# Minibinder design against a Bacillales GIY-YIG nuclease family protein

Target sequence: MKTRLYKFTPWLIRMLIPSGFKGTYILYSKDKNVVEPIYVGRSDTDLQRRLLNHPYMGIADYFEYFTFDSAEKAYLSETALYHSFEVSLLNEIHPAMPAHSHLKCPFCNSTYVDTVKNRVNLIS

Starting binder: MSAKEMKQAIGHIIVKLLQDIDNEEAKKALVKLFYEITKSKEAKELLKFFSKQVEKIAEYDPEFAEKLKKMVKEVLSQ

In silico complex, binder last:
């Protein structure tokens, strides 16, 4: 699957991403011609603003983004990418579920209670 | 392709598919597929579980299931 990596700059972010869109993003660094993902995140409200104000501005070299029509899809996307790239990521905390949602990350080792609930739901 | 490389490629596939999916049961099946992929340590186990879940997705959204099969076959052929 081909991916489009954009240089992580304010003008590209403004040009590519309309304000007010929900989305998920991946930040990359380049070292000796090797490009690696280093951070995964999302915005439930404004992806453009999230990236423009990102702590890794000036540190990360490239970004990739995906827009979604719901916070739930953005969250599921963020958790999928977080767990897919976990080894190379600099994320210190797990993605947080969206406000006012009952979604739980399907990819984590849950507490005993969450594990039992997940097994019961799969059976039903 | 290693299990790590397969997980990363399938992660991207799942994200792109989440952009277009509307059926709630197909979405749940897709997420469960990715959950099992992240738990697997061997590529053979991934393929076995993958075919099972694609059939489940096809019950809810057959066009989406075919798109998923095609995308994964492309990844495995590289």
């Amino acid at each position: 699957m081909k991916t489009r990596l954009y240089k992580f700059t304010p003008w590209l972010i403004r040009m590519l991403i309309p304000s007010g869109f929900k989305g998920t993003y991946i930040l990359y660094s380049k070292d000796k011609n090797v490009v690696e993902p280093i951070y995964v995140g999302r915005s439930d409200t404004d992806l453009q603003r999230r990236l423009l104000n990102h702590p890794y501005m000036g540190i990360a070299d490239y970004f990739e983004y995906f827009t979604f029509d719901s916070a739930e899809k953005a969250y599921l996307s963020e958790t999928a990418l977080y767990h897919s790239f976990e080894v190379s990521l600099l994320n210190e905390i797990h993605p947080a579920m969206p406000a006012h949602s009952h979604l739980k990350c399907p990819f984590c080792n849950s507490t005993y209670v969450d594990t039992v609930k997940n097994r019961v739901n799969l059976i039903s | 392709m290693s299990a790590k490389e397969m997980k990363q490629a399938i992660g991207h596939i799942i994200v792109k598919l989440l952009q277009d999916i509307d059926n709630e049961e197909a979405k749940k099946a897709l997420v469960k597929l990715f959950y099992e992929i992240t738990k697997s340590k061997e590529a053979k186990e991934l393929l076995k579980f993958f075919s099972k879940q694609v059939e489940k997705i096809a019950e809810y959204d057959p066009e989406f299931a075919e798109k998923l099969k095609k995308m994964v076959k492309e990844v495995l052929s590289q």

The effects of replacements are inferred from a prediction model, so structures and outcomes alike are computed, not measured.

## The end of binder helix 1 and its neighbours

The first mutant, L18F/Q19Y/Y35M, places below the starting binder in predicted binding. Neither has a reliable pose on the target, so contacts cannot explain the difference. The start remains the reference, the best design so far, from which each mutant is made.

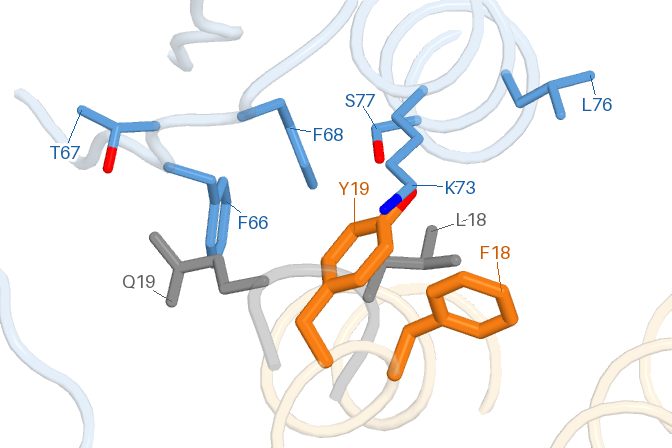
Q19Y and L18F near target Phe68, Leu76 and Ser77, with old side chains gray, new ones orange and target residues blue. Each close-up shows one of several predicted models, with close polar atoms joined by dashes; the text goes by what most predictions agree on, which may be fewer bonds.

Following V15N/L18H/Q19R/K32Y, the binder is expected to bind less tightly. Two hydrophobic side chains on helix 1 become polar, which may cost packing, but the pose is too uncertain to tell.

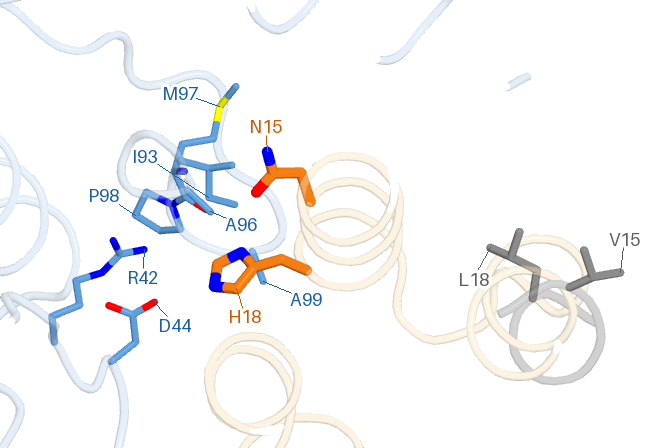
L18H and V15N near target Arg42, Ile93 and Met97, with the old binder overlaid on the new pose.

Per the model, V15L/I21M/Y35F/E74I probably lowers affinity. The new side chains are all hydrophobic, yet the binder still finds no definite site.

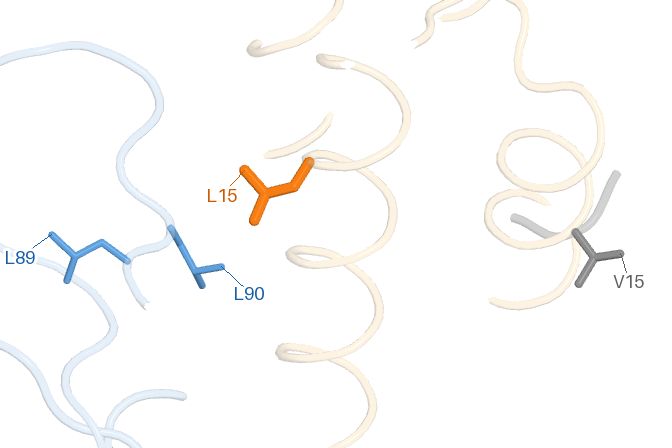
V15L near target Leu89 and Leu90, with the old binder overlaid on the new pose.

With K16R/K27E/Q78E, predicted binding stays about the same. The added negative charge leaves the placement unresolved, and the start is still the reference.

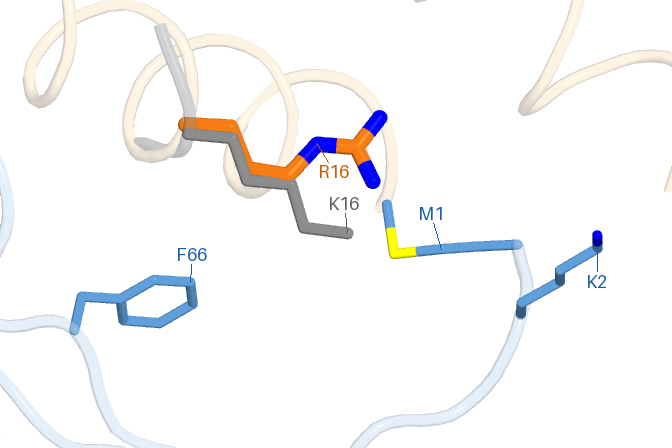
K16R near target Met1, Lys2 and Phe66.

## Along binder helices 1 and 2

The model places H12R/L68M/K73E above the reference, and it takes over that role. A credible pose now appears. Binder Arg12 forms a salt bridge with target Glu64, hydrogen-bonds to target Tyr28 and lies against target Thr3 and Phe85. Arginine suits this mixed surface, having a charged tip for the acid and an aliphatic stem for packing. Binder Met68 and Glu73 make no lasting target contact, so Arg12 is the likeliest contributor, though it is not tested alone.

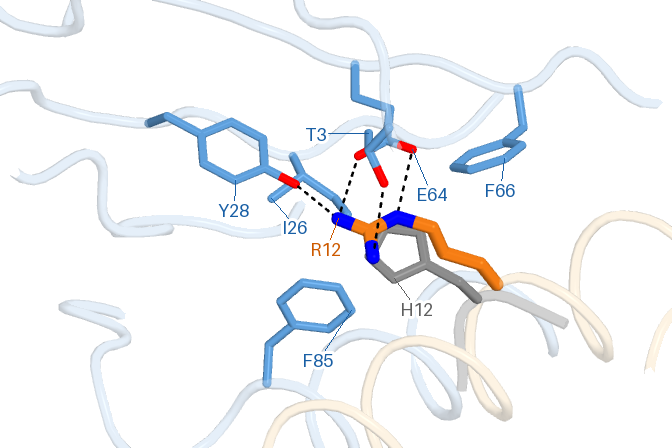
H12R among target Thr3, Tyr28, Glu64 and Phe85.

Following L18Y/Q19M/V75M, the binder is predicted to bind far less tightly, and its pose becomes unreliable. In the reference, binder Leu18 rests on target Leu76 and Ser77, and binder Val75 on target Met1. Binder Gln19 meets target Phe68 and hydrogen-bonds to the backbone of target Thr67. Methionine cannot reproduce that bond, and tyrosine may be too bulky at position 18.

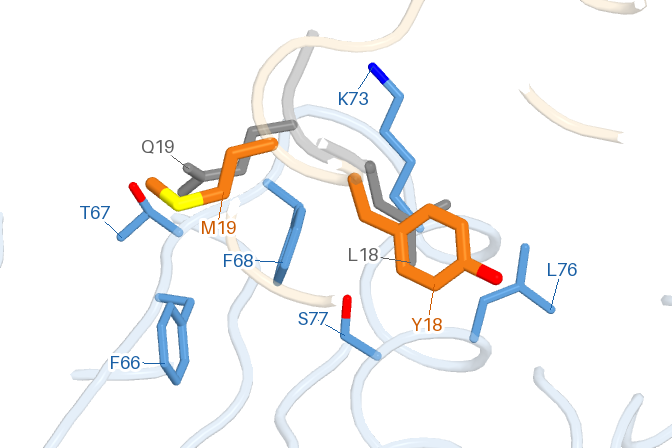
Q19M and L18Y near target Thr67, Phe68, Leu76 and Ser77.

Per the model, Q8R/R12S/F34Y/Y35L probably lowers affinity sharply, leaving no dependable pose. Serine lacks the reach and charge for the bridge to target Glu64. The mutant also alters binder Gln8 on target Phe85, binder Phe34 on target Leu76, Ala80 and Pro106, and binder Tyr35 on that same proline, so the cause may be shared.

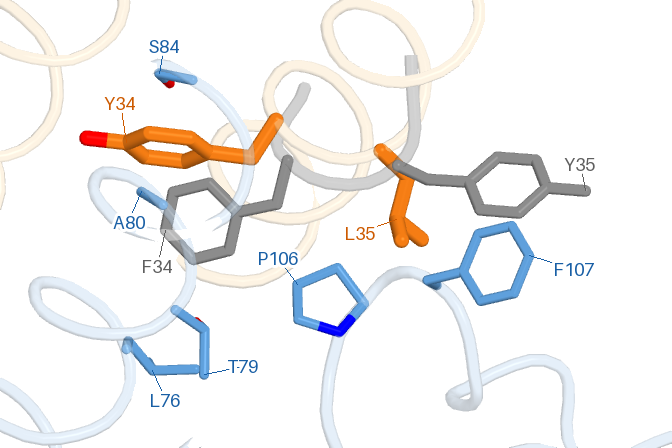
F34Y and Y35L near target Leu76, Ala80 and Pro106, with the mutant overlaid on the earlier pose.

With Q8A/R12V/D22A/K27R, predicted binding drops steeply and the placement becomes uncertain. The shorter side chains at positions 8 and 12 may give up contact with target Phe85, and valine cannot pair with target Glu64. The other replacements look milder: binder Asp22 only grazes target Lys73, and Arg27 keeps the charge that binder Lys27 offers target Glu72.

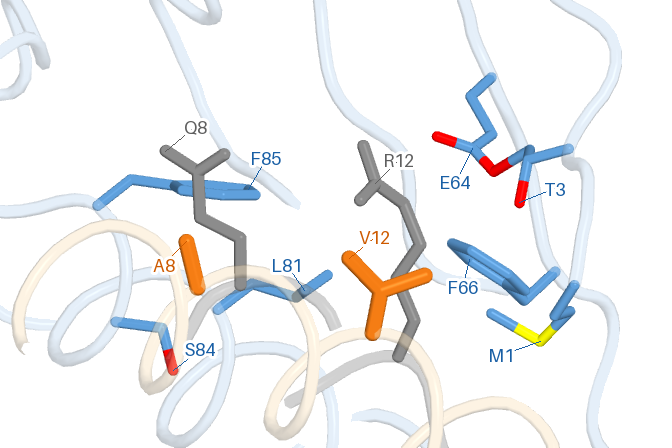
R12V and Q8A near target Thr3, Glu64 and Phe85.

K7H/R12H/Q78Y ranks below the reference in modelled binding. Binder His12 still meets target Phe85 and hydrogen-bonds to target Glu64, but loses the salt bridge and the contacts with target Thr3 and Tyr28. Binder His7 only brushes target Ser84, where lysine packs, and binder Tyr78 loses glutamine's bond to the backbone of target Met1. Each loss may contribute.

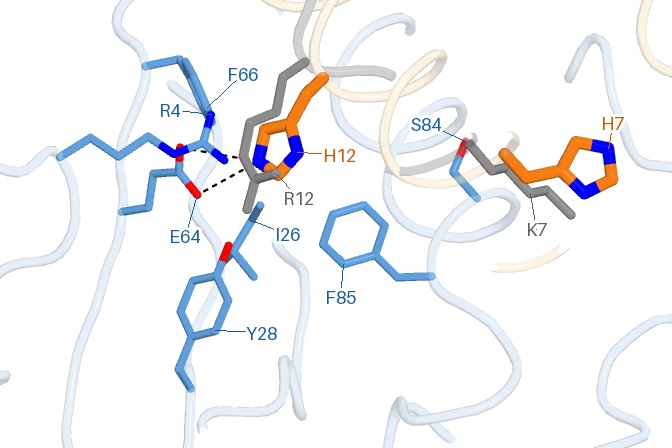
R12H and K7H near target Tyr28, Glu64, Ser84 and Phe85.

Following K4Q/R12Y/Q19G, much weaker binding is expected, with no trustworthy pose. The replacements remove the charges that link binder Lys4 to target Glu36 and binder Arg12 to target Glu64. Glycine also deletes the side chain that reaches target Thr67 and Phe68, and tends to destabilize helices.

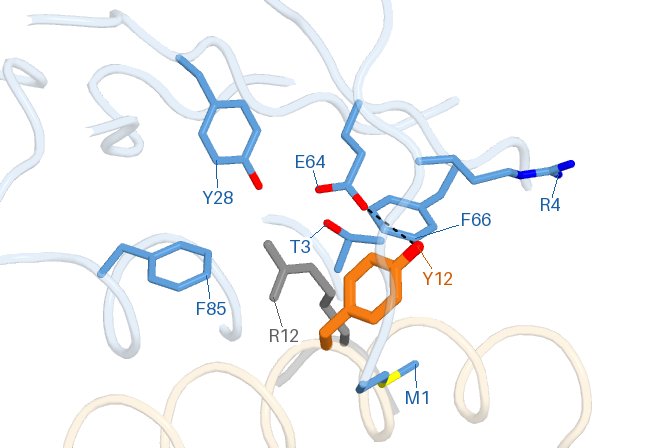
R12Y near target Tyr28, Glu64 and Phe85.

Per the model, K7N/Q8I/I13V probably cuts affinity heavily. The pose becomes uncertain even though binder Arg12 remains. In the reference, binder Lys7 and Gln8 lie on target Ser84 and Phe85 respectively, while binder Ile13 hardly reaches target Met1. Asparagine and the branched isoleucine may fit that surface poorly or weaken the helix.

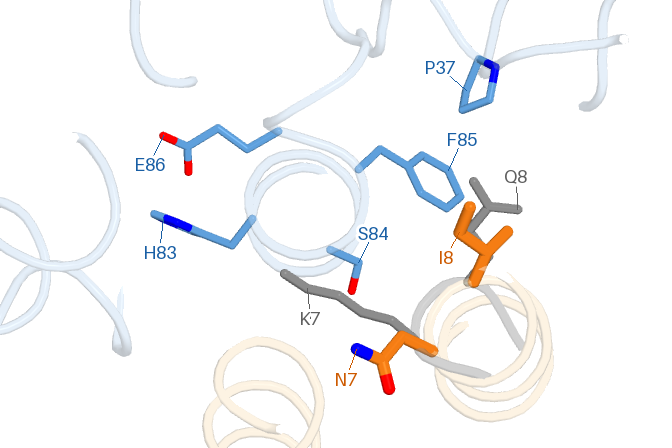
Q8I and K7N near target Pro37, Ser84 and Phe85.

With L18I/Y35M/I37L/Q78Y, computed binding holds roughly steady, and the reference is unchanged. Binder Ile18 keeps target Leu76 and trades target Ser77 for Phe68 and Lys73, while binder Met35 takes tyrosine's place on target Pro106. Binder Leu37 and Tyr78 make little or no contact, and binder Phe34 leaves target Leu76 and Pro106. This region seems to tolerate some hydrophobic repacking.

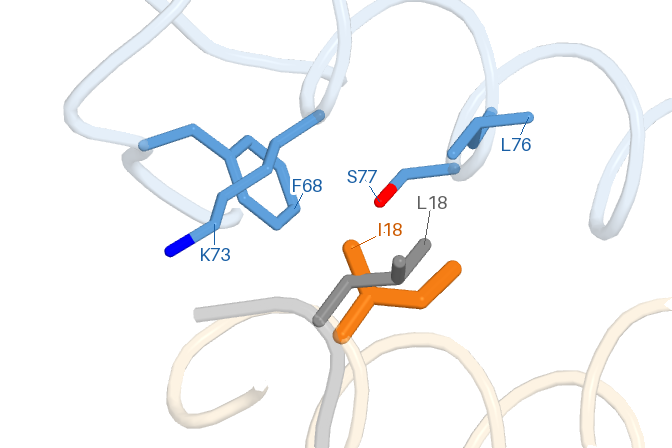
L18I among target Phe68, Lys73, Leu76 and Ser77.

## The start of binder helix 1

The prediction puts Q8R/F49H/K56M/E59Q above the reference, and all four replacements carry forward. Binder Arg8 keeps glutamine's contact with target Phe85 and adds a salt bridge to target Glu36, packing against target Pro37 and a hydrogen bond to target Ser88. Elsewhere, binder Val31 gains target Tyr112, and binder Tyr35 leaves target Pro106. The three helix 3 replacements have no consistent target contact in this pose, which points to Arg8 without proving its role. Its earlier appearance in a much poorer mutant comes alongside R12S/F34Y/Y35L, which could mask a benefit.

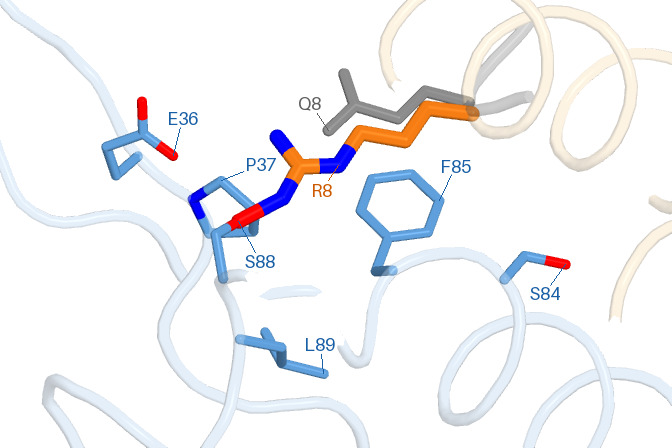
Q8R near target Glu36, Pro37, Phe85 and Ser88.

Following R8W/Y35W/E74D, the binder is predicted to bind less tightly. Binder Trp8 still covers target Pro37 and Phe85 and bonds to the backbone of target Ser84, but loses the links to target Glu36 and Ser88. Binder Trp35 engages target Pro106 and Phe107, whereas tyrosine meets target Phe107, Ser110 and Val113. Binder Val31 loses target Tyr112, and binder Asp74 loses glutamate's faint contact with target Met1. The missing salt bridge is one plausible cause.

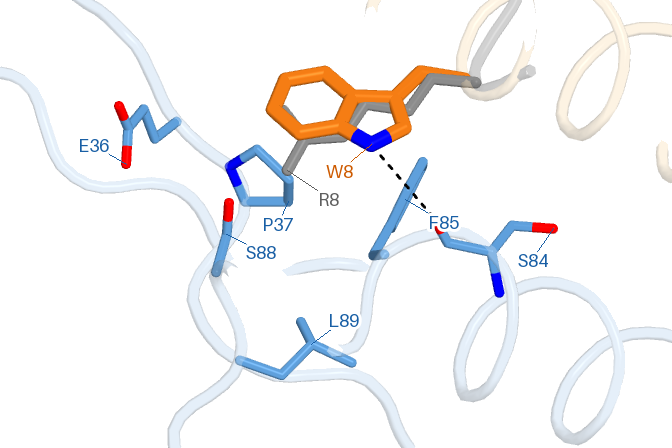
R8W near target Glu36, Pro37, Ser84 and Phe85.

## The middle of binder helix 1

Per the model, R12L/I21P/K69M probably boosts affinity greatly, and it becomes the reference. Binder Leu12 gives up the polar bonds to target Glu64 and Tyr28, keeps target Thr3 and Phe85, and adds the hydrophobic target Leu81. Binder Pro21 loses the backbone bond from Ile21 to target Lys73, and neither it nor binder Met69 stays in contact with the target.

The pose also shifts. Helix 2 loses contacts with target Ala80, His83 and Tyr112, while binder Gln19 gains target Phe66. On helix 3, the previously idle binder His49 now lies against target His83 and hydrogen-bonds to target Ser84. The gain may come from this rearrangement, prompted by leucine's fit, proline's effect on the loop or both.

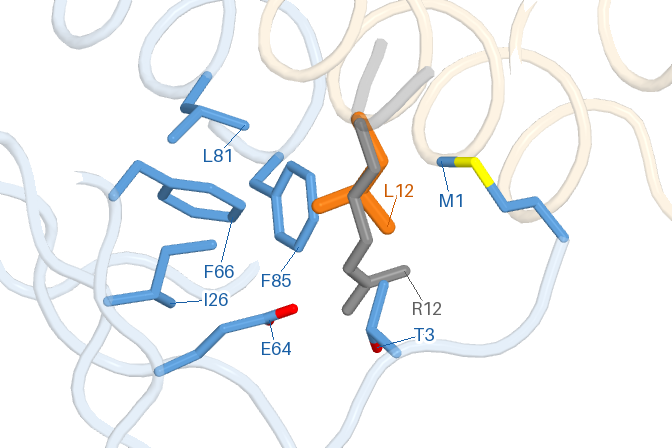
R12L among target Thr3, Glu64, Leu81 and Phe85.

With L12H/Q53M/I57V/Y60Q, predicted binding stays about level, and the reference is kept. Binder His12 trades target Leu81 for a hydrogen bond to target Glu64. Binder Met53 still packs against target Ala80 and Phe107 but lacks glutamine's hydrogen bonds, and binder Gln60 loses tyrosine's contacts with target Lys73 and Leu103. Binder Met56 exchanges target Tyr75 and Cys105 for Ala80, while position 57 stays off the interface. The contacts do not clearly explain why these losses cost so little.

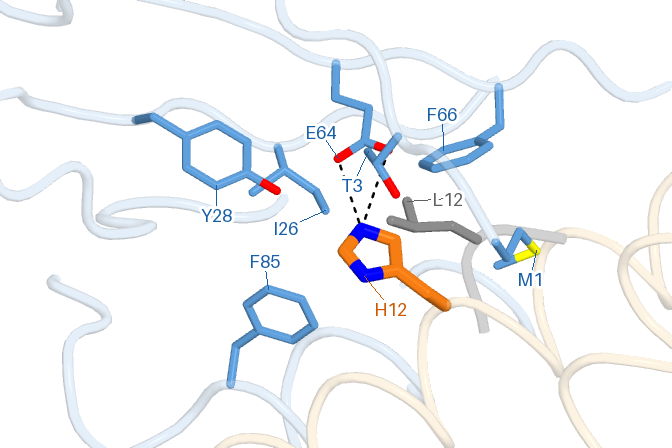
L12H near target Thr3, Glu64 and Phe85.

The model places G11H/L12V/E25Y/K52M far below the reference. Binder Gly11 skims target Ala80, Leu81 and Ser84, whereas His11 puts a ring against target Ser77 and Leu81. The pose shifts, and binder Val12 leaves target Leu81 and Phe85 for Met1 and Phe66. Binder Arg8 moves from target Glu36, Pro37 and Ser88 to Tyr28 and Glu64. Contacts at binder positions 25 and 52 change little, suggesting that bulk at 11, a shorter side chain at 12 or both displace helix 1.

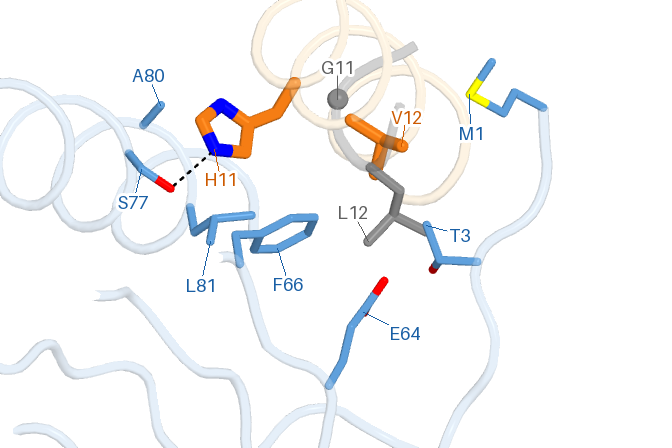
L12V and G11H near target Thr3, Phe66, Ser77 and Leu81.

## The whole interface

The best design is the one reached with R12L/I21P/K69M. It differs from the start by Q8R/H12L/I21P/F49H/K56M/E59Q/L68M/K69M/K73E, and has far better predicted binding and a confidently modelled interface.

Final binder: MSAKEMKRAIGLIIVKLLQDPDNEEAKKALVKLFYEITKSKEAKELLKHFSKQVEMIAQYDPEFAEKMMKMVEEVLSQ

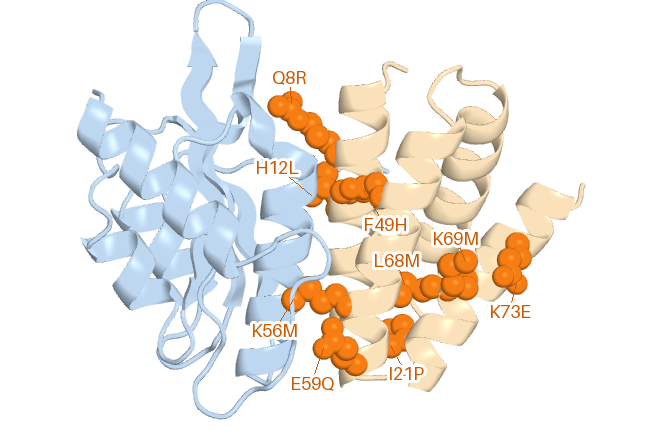
The final complex, with the target pale blue, the binder pale orange and side chains that differ from the start as orange spheres.

The predictions favor an interface carried by binder helices 1 and 3, though every mutant combines replacements, so individual preferences are inferred. On helix 1, they favor a long positive side chain at position 8 to reach target Glu36, and leucine at 12 against target Leu81 and Phe85, where histidine also appears workable. Position 11 is probably best kept small. Aliphatic residues at 15 and 18 cover target Phe66, Phe68, Leu76 and Leu81, and glutamine at 19 bonds to the backbone of target Thr67.

On helix 3, the favored design has polar His49 and Gln53 bonding to target Ser84, and Gln59 bonding to the backbone of target Lys104. Flexible, hydrophobic binder Met56 sits among target Tyr75, Leu76 and Pro106, and binder Tyr60 lies against target Leu76 and Leu103. Positions 53 and 60 seem to allow alternatives.

The predictions disfavor combinations with bulk at 11, serine, valine or tyrosine at 12, alanine, isoleucine or tryptophan at 8, or loss of binder Gln19. They do not require keeping every salt bridge, since the best design gives up the one to target Glu64.